Interviewer: The target is the YokE-like PH domain-containing protein from Bacillales.

Target sequence: MRNEQDALSLVRASLKEDEEVRQSLFGTVHLPFMSARRKRKGLLVATNQRLAFYTQQFGTETFEPYDYKEIDAVETRHHYAHGQQVVVQQDGQEQILSAIESANIFDCVNFIQQKI

Starting minibinder: MSEREREREREAREIYQETRGALRRASPEGRLAIYEEGRELLSDNLSERDARVVMALLYRELLRLAAQ

Modelled complex:
């Protein structure tokens, strides 16, 4: 999965039939894996129904959906090592997309904030 | 060895083993794409120096698979 368009094409299979992507950001998704939080290229997608983090590595997909009602907050953050971040607070946890290359960060965060 | 160095070595080993396993499962035609996918994963998680070391090991694995 090399770019946002490829990722958007691939994520369609994980979405519901009546689900539409309304906003998306491409960057580095921070996932737990084995002994350390692992970083992989992926998407944050905000749909008409829910928020989701999506990655694919070596043919294996991860799709982590969060109902908007489960989300406590969404914010932007700048990290000296990880660049621009969107941080989603959910169930006492932080779900992070970093190194965001998409130009629409504020539009995406505003959309999510209107839904939570 | 410090805790931070131990964690970095563990991370490198895990990525190496994951990528190597994917190379071994792949068809010959798909191996180069998996190798490049592994390069991206290493770049996101390791220093440039550590990533280069692991990439050298993965390249040797690629050659070994091509020889069988």
């Amino acid at each position: 999965m090399r770019n946002e368009q490829d990722a958007l094409s691939l994520v369609r299979a994980s979405l519901k039939e009546d689900e539409e992507v309304r906003q998306s950001l491409f960057g580095t998704v921070h996932l737990p894996f084995m002994s350390a939080r692992r970083k992989r290229k992926g998407l944050l997608v905000a749909t008409n129904q829910r928020l989701a983090f999506y990655t694919q590595q070596f043919g294996t997909e991860t799709f982590e959906p969060y109902d908007y009602k489960e989300i406590d907050a969404v914010e932007t953050r700048h990290h000296y090592a990880h660049g621009q971040q969107v941080v989603v607070q959910q169930d006492g946890q932080e779900q992070i997309l970093s190194a965001i290359e998409s130009a629409n960060i504020f539009d995406c965060v505003n959309f999510i904030q209107q839904k939570i | 060895m410090s805790e931070r160095e131990r964690e970095r070595e563990r991370e490198a080993r895990e990525i190496y083993q994951e990528t190597r396993g994917a190379l071994r499962r792949a068809s010959p035609e798909g191996r180069l794409a998996i190798y490049e996918e592994g390069r991206e994963l290493l770049s996101d998680n390791l220093s440039e120096r550590d990533a280069r070391v692991v990439m050298a090991l993965l390249y040797r694995e690629l050659l070994r698979l091509a020889a069988q």

Designer: All structures and outcomes here come from a structural model, so they are plausible predictions that no measurement has verified.

Interviewer: The first round changes the binder's isoleucine 15 to phenylalanine and glutamate 37 to isoleucine. What happens?

Designer: The variant is predicted to bind far worse, with no reliable placement on the target. In the starting design, our baseline, Ile15 only grazes the target's Arg38, while Glu37 hydrogen-bonds to the target's Gln57 and the backbone of Phe58. Isoleucine cannot make those side-chain bonds, though either mutation could be responsible.

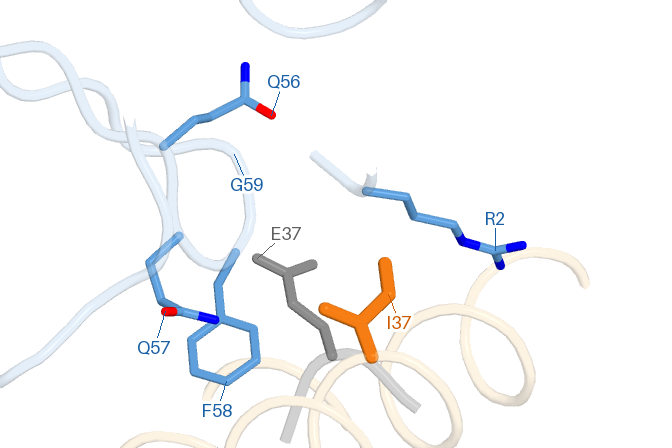
Glutamate 37 to isoleucine, overlaid on the baseline pose near target Gln57 and Phe58, with the old side chain gray, the new one orange and target residues blue. Here and below, any dashes link polar atoms that lie close in one sampled model; some don't hold up in repeat predictions, and the text doesn't count them.

Interviewer: What about glutamate 18 to phenylalanine with leucine 41 to isoleucine?

Designer: That comes out far behind in the prediction, without a dependable pose. The binder's Glu18, in helix 1, forms salt bridges with the target's Arg38 and Arg40, and its Leu41, in helix 2, rests against target Gln57 and Phe58. Losing the charge and reshaping the packing could each hurt.

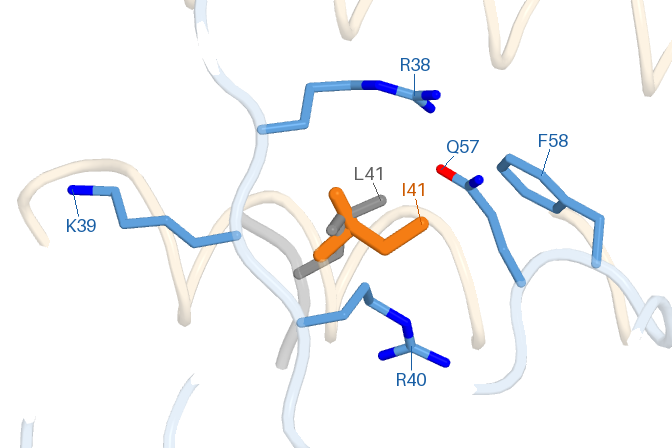
Leucine 41 to isoleucine, beside target Arg40, Gln57 and Phe58.

Interviewer: And arginine 10 to phenylalanine with alanine 22 to phenylalanine?

Designer: Predicted binding is much worse, and the model cannot settle on a complex. In helix 1, Arg10 lies against the target's Ser35 and Ala22 against its Phe58. A ring may not fit where a methyl group sat, but the two effects cannot be separated.

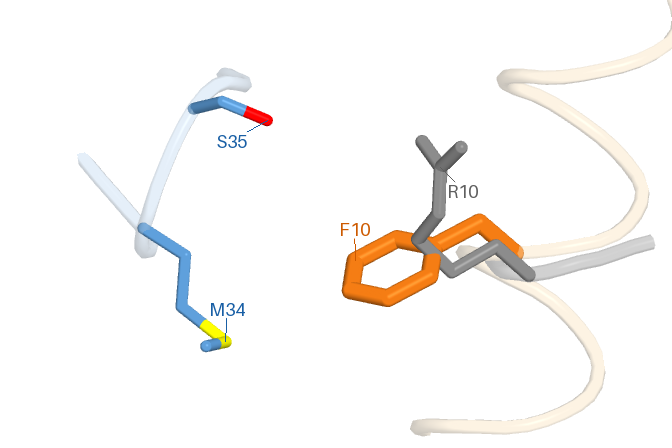
Arginine 10 to phenylalanine, near target Met34 and Ser35.

Interviewer: How do glutamate 18 to leucine and leucine 41 to phenylalanine fare together?

Designer: They are predicted to bind worse, again with an uncertain pose. Position 18 gives up the charge that pairs with the target's arginines, and position 41 gains bulk beside target Phe58.

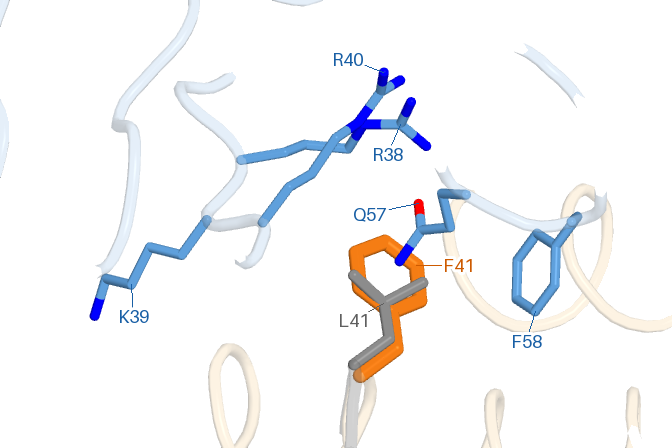
Leucine 41 to phenylalanine, beside target Arg40, Gln57 and Phe58.

Interviewer: And glutamate 18 to leucine alone?

Designer: It falls far behind in the prediction, with no trustworthy pose. This mutation is enough to upset the starting interface, presumably because leucine removes the salt bridges to target Arg38 and Arg40 without supplying packing that makes up for them.

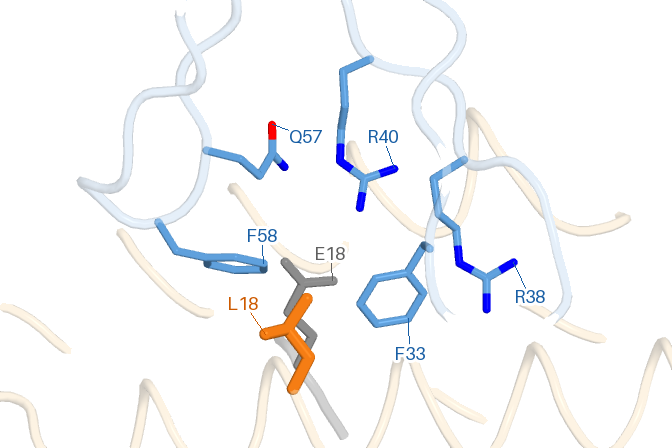
Glutamate 18 to leucine, among target Phe33, Arg38, Arg40 and Phe58.

Interviewer: Next come isoleucine 15 to leucine and leucine 62 to phenylalanine.

Designer: Predicted binding is about the same. Leu15 leans more fully on the target's Arg38, while position 62, in helix 3, has no lasting target contact either way. The binder's Asp44 loses its bonds to target Lys39 and Lys41, perhaps offsetting any gain. The baseline stays.

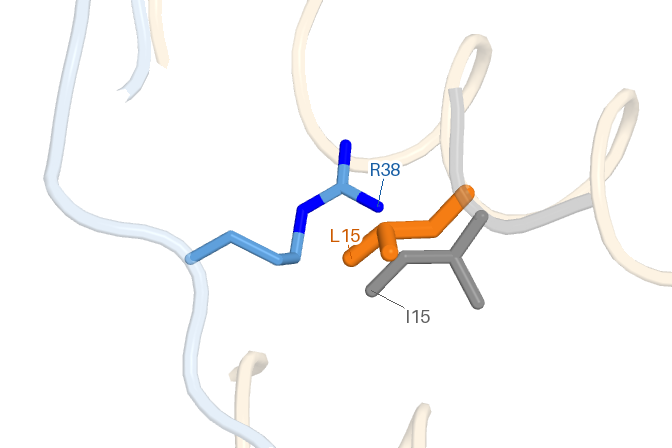
Isoleucine 15 to leucine, next to target Arg38.

Interviewer: What does isoleucine 34 to valine do?

Designer: The prediction hardly moves, so the binder keeps Ile34. Both side chains reach from helix 2 to the target's Phe58, suggesting that a smaller hydrophobic group suffices. The backbone hydrogen bond from binder Asp44 to target Lys39 disappears, at no evident cost.

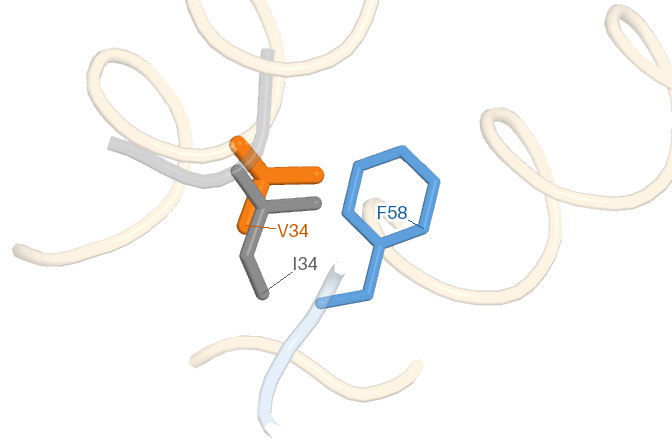
Isoleucine 34 to valine, next to target Phe58.

Interviewer: And aspartate 44 to leucine?

Designer: This one is predicted to bind better and becomes the baseline. Asp44, in helix 2, had a backbone hydrogen bond to the target's Lys39 and a salt bridge with Lys41. Leucine instead lies along Lys39, Arg40 and Lys41. These strand residues have long hydrocarbon stems beneath their charges, which probably suit a nonpolar partner. Elsewhere, binder Glu11 gains a salt bridge and Leu41 gains packing with target Arg38, while binder Glu18 loses its bridge to Arg40.

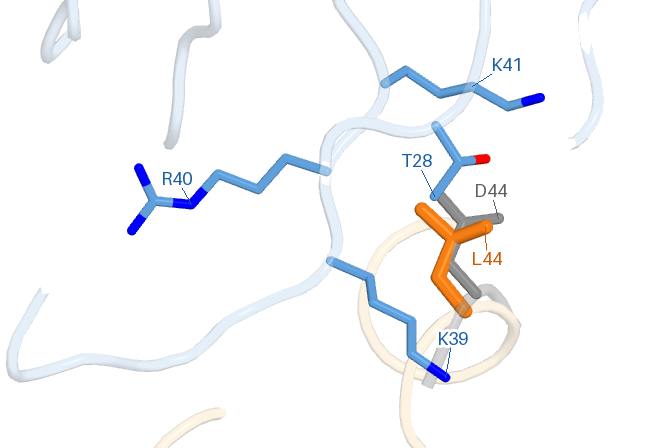
Aspartate 44 to leucine, alongside target Lys39, Arg40 and Lys41.

Interviewer: What about arginine 24 to alanine?

Designer: It comes out level in the prediction and is not kept. Neither side chain at this helix 1 position makes steady contact with the target, which probably explains the indifference.

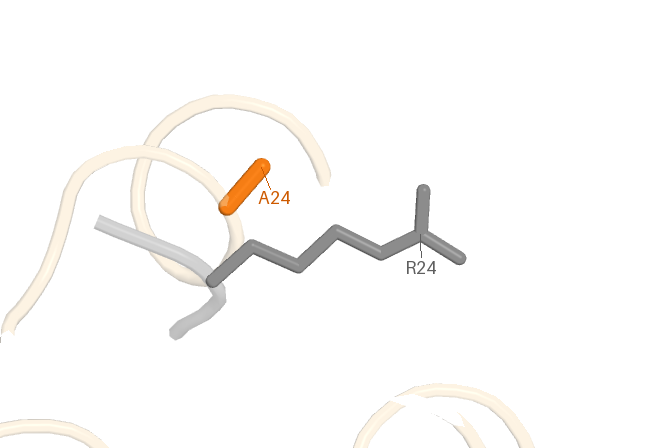
Arginine 24 to alanine, with no target residue close enough to be drawn.

Interviewer: And glutamate 18 to methionine?

Designer: The design comes out far ahead in the prediction, and Met18 joins Leu44 in the baseline. The binder trades a salt bridge with target Arg38 for packing against Phe33, Met34 and Phe58. Its Glu14 also gains contact with target Met34 and Ser35, including a hydrogen bond to the Ser35 backbone, although binder Ile15 and Leu41 let go of Arg38.

Hydrophobicity alone cannot explain this, given the result with leucine. Methionine's flexible, unbranched chain may reach into the patch more easily. However, leucine was tried while Asp44 was still present and Glu18 still paired with target Arg40, so the background may matter too.

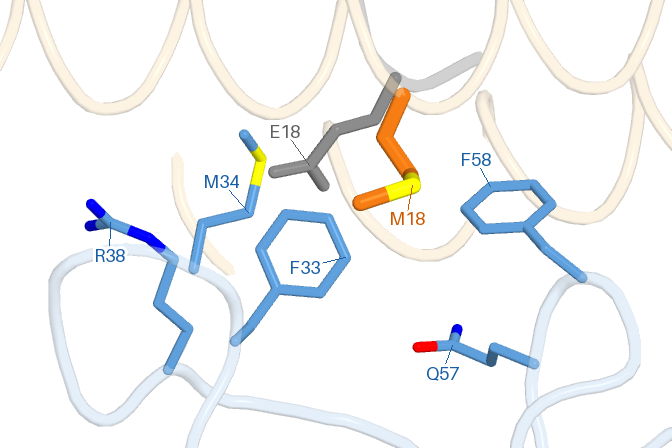
Glutamate 18 to methionine, among target Phe33, Met34, Arg38 and Phe58.

Interviewer: How does threonine 19 to glycine fare?

Designer: It is predicted to bind much worse. The binder's Thr19 rests on the target's Phe58, which glycine scarcely reaches. Binder Ile15 shifts from target Phe33 to Phe58, and Glu14 loses its hydrogen bond to the Ser35 backbone. Glycine probably both leaves a gap and loosens helix 1.

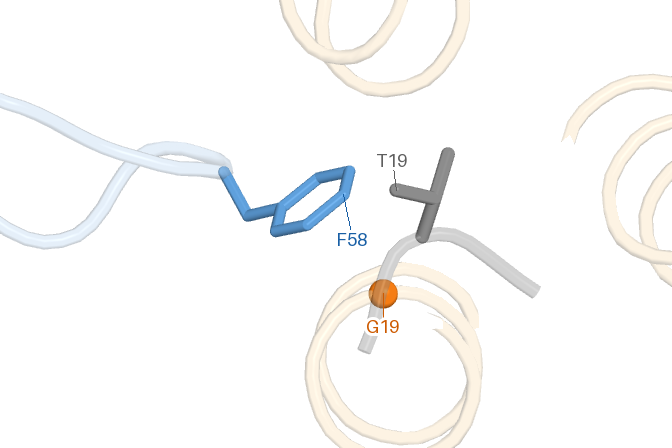
Threonine 19 to glycine, next to target Phe58.

Interviewer: Now glutamate 37 to phenylalanine with glutamate 40 to isoleucine?

Designer: The pair lands far behind in the prediction, with no convincing pose. Phenylalanine cannot reproduce Glu37's hydrogen bond to the target's Phe58 backbone, and isoleucine removes a negative charge lying against target Lys41. Either loss on helix 2 could matter.

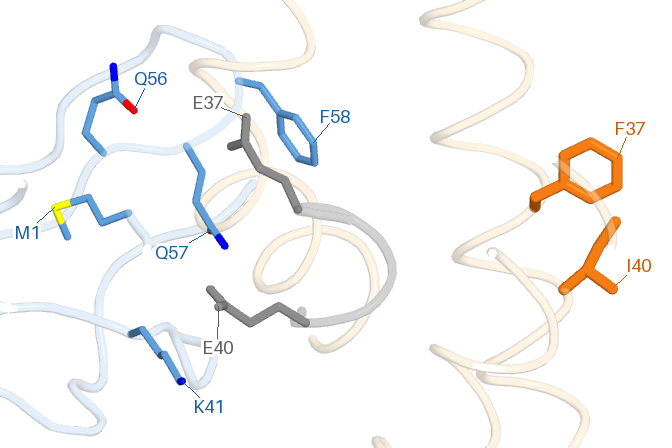
Glutamate 37 to phenylalanine and glutamate 40 to isoleucine, overlaid on the baseline pose near target Lys41, Gln57 and Phe58.

Interviewer: What about leucine 41 to isoleucine by itself?

Designer: Predicted binding is far worse. The binder's Leu41 spans the target's Phe33 and Phe58, whereas isoleucine keeps Phe58 but swaps Phe33 for Arg40. Binder Glu14 also loses its packing on target Met34 and Ser35 and its bond to the Ser35 backbone. The two side chains are isomers, so shape is the likely cause: isoleucine branches closer to the helix.

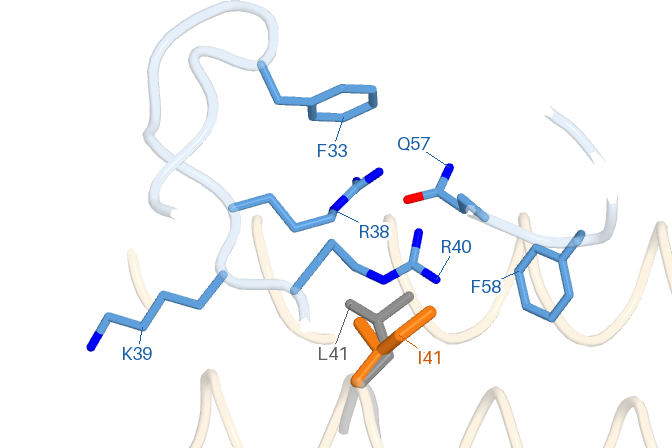
Leucine 41 to isoleucine, among target Phe33, Arg40 and Phe58.

Interviewer: And glutamate 14 to tyrosine?

Designer: That is also predicted to bind far worse. The binder's Glu14 hydrogen-bonds to the side chain and backbone of target Ser35, touches Met34 and forms a salt bridge with Arg38. Tyrosine merely rests on Arg38, and binder Ile15 and Met18 both lose target Phe33. New polar contacts from binder Glu7 and Glu11 do not compensate. The carboxylate seems to hold helix 1 against this loop.

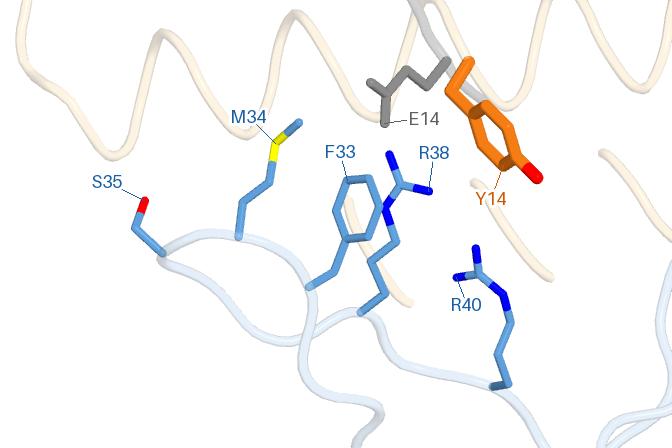
Glutamate 14 to tyrosine, near target Met34, Ser35 and Arg38.

Interviewer: What happens with isoleucine 15 to lysine and methionine 18 to glutamate?

Designer: They trail far behind in the prediction, and the pose becomes unreliable. Both binder residues were packed against the target's Phe33, and both are now charged. Burying charges there is probably costly, and lysine may also be repelled by the target's nearby arginines.

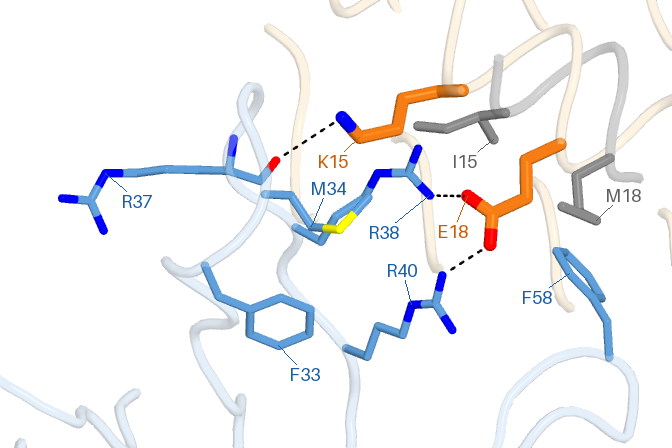
Isoleucine 15 to lysine and methionine 18 to glutamate, near target Phe33, Arg38, Arg40 and Phe58.

Interviewer: And glutamate 14 to leucine with threonine 19 to tryptophan?

Designer: The variant is predicted to bind much worse and has no well-defined placement. Leucine cannot make Glu14's polar bonds to target Ser35 and Arg38, and tryptophan may crowd target Phe58. Their separate costs are unknown.

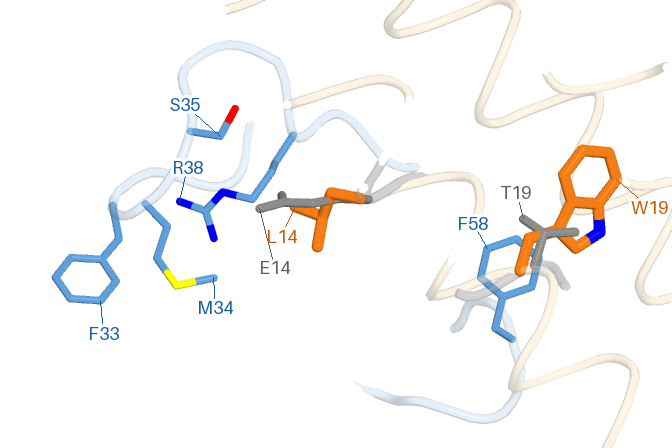
Glutamate 14 to leucine and threonine 19 to tryptophan, near target Ser35, Arg38 and Phe58.

Interviewer: How about glutamate 11 to alanine with arginine 24 to alanine?

Designer: This pair comes out ahead in the prediction, and both mutations enter the baseline. Ala11, in helix 1, still touches the target's Arg38 but has no salt bridge, and binder Leu41 gains contact with target Arg40. Position 24 remains away from the target and made no difference alone on an earlier baseline, which points toward position 11 without proving it. The contacts do not clearly explain the gain.

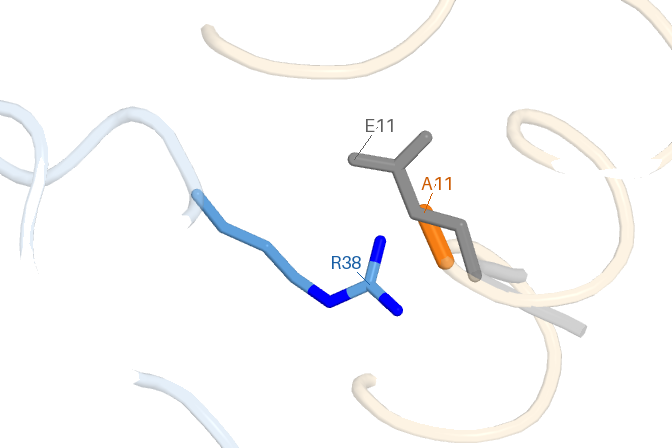
Glutamate 11 to alanine, next to target Arg38.

Interviewer: Next, glutamate 37 to alanine and glutamate 40 to arginine?

Designer: Predicted binding drops sharply, leaving no credible pose. Alanine removes the binder's hydrogen bond to the target's Phe58 backbone, while arginine puts a positive charge beside target Lys41. Either could be to blame.

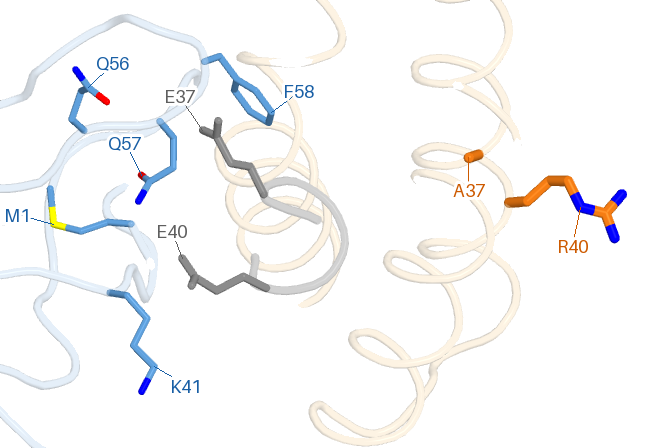
Glutamate 37 to alanine and glutamate 40 to arginine, overlaid on the baseline pose near target Lys41, Gln57 and Phe58.

Interviewer: And alanine 22 to aspartate?

Designer: It is predicted to bind worse, so Ala22 stays. Aspartate still touches the target's Phe58, but binder Ile34 no longer does. A carboxylate is probably a poor neighbor for that ring and disturbs the packing around it.

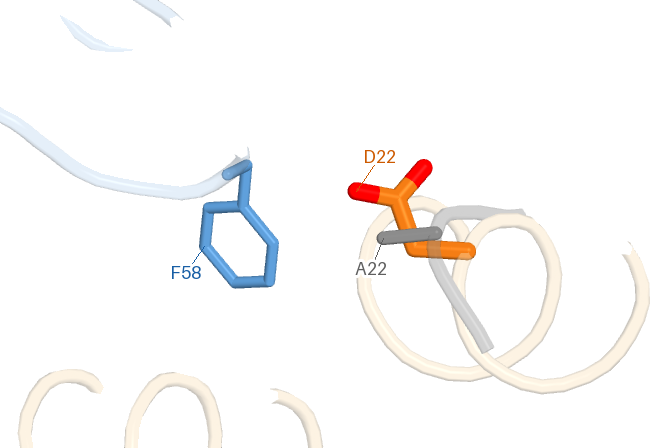
Alanine 22 to aspartate, next to target Phe58.

Interviewer: Which design is best overall?

Designer: The one carrying glutamate 11 to alanine, glutamate 18 to methionine, arginine 24 to alanine and aspartate 44 to leucine. It is predicted to bind far better than the start, with a confidently modelled interface.

Final sequence: MSERERERERAAREIYQMTRGALARASPEGRLAIYEEGRELLSLNLSERDARVVMALLYRELLRLAAQ

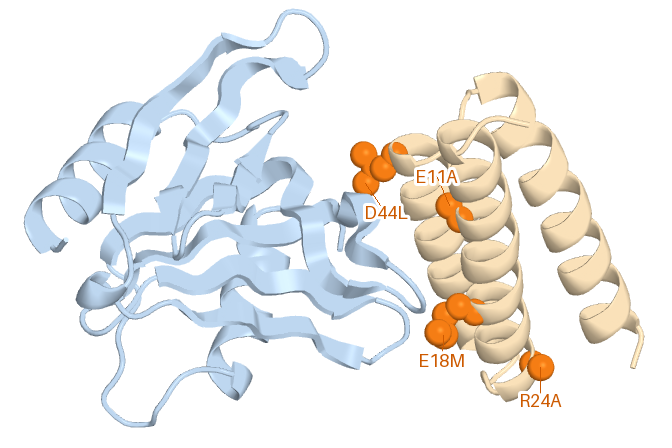
The final complex, with the target pale blue, the binder pale orange and side chains that differ from the start as orange spheres.

Interviewer: What does this target want from a binder?

Designer: The predictions favor close-fitting, largely nonpolar packing around the target's Phe33 and Phe58. On the binder, that means flexible methionine at 18, leucine at 41, a hydrophobic residue at 15, threonine at 19, alanine at 22, and isoleucine or valine at 34. Leucine at 44 suits the stems of target Lys39 and Arg40, and alanine appears sufficient at 11.

Around that patch, they favor specific polar partners, notably binder Glu14 for target Ser35 and Arg38. Binder Glu37, bonded to the target's Phe58 backbone, and Glu40, beside target Lys41, also look worth keeping, though neither was changed alone. The binder's Asn45 hydrogen-bonds to the target's Lys39 backbone but was never varied.

The predictions argue against charges facing the target's phenylalanines, glycine at 19 and isoleucine at 41. Every variant that puts a new aromatic ring at the interface also falls behind, although most carry a second mutation. And despite the target's many arginines and lysines, a salt bridge is not always the favored choice: the binder's predicted gains come with giving up those at 11, 18 and 44.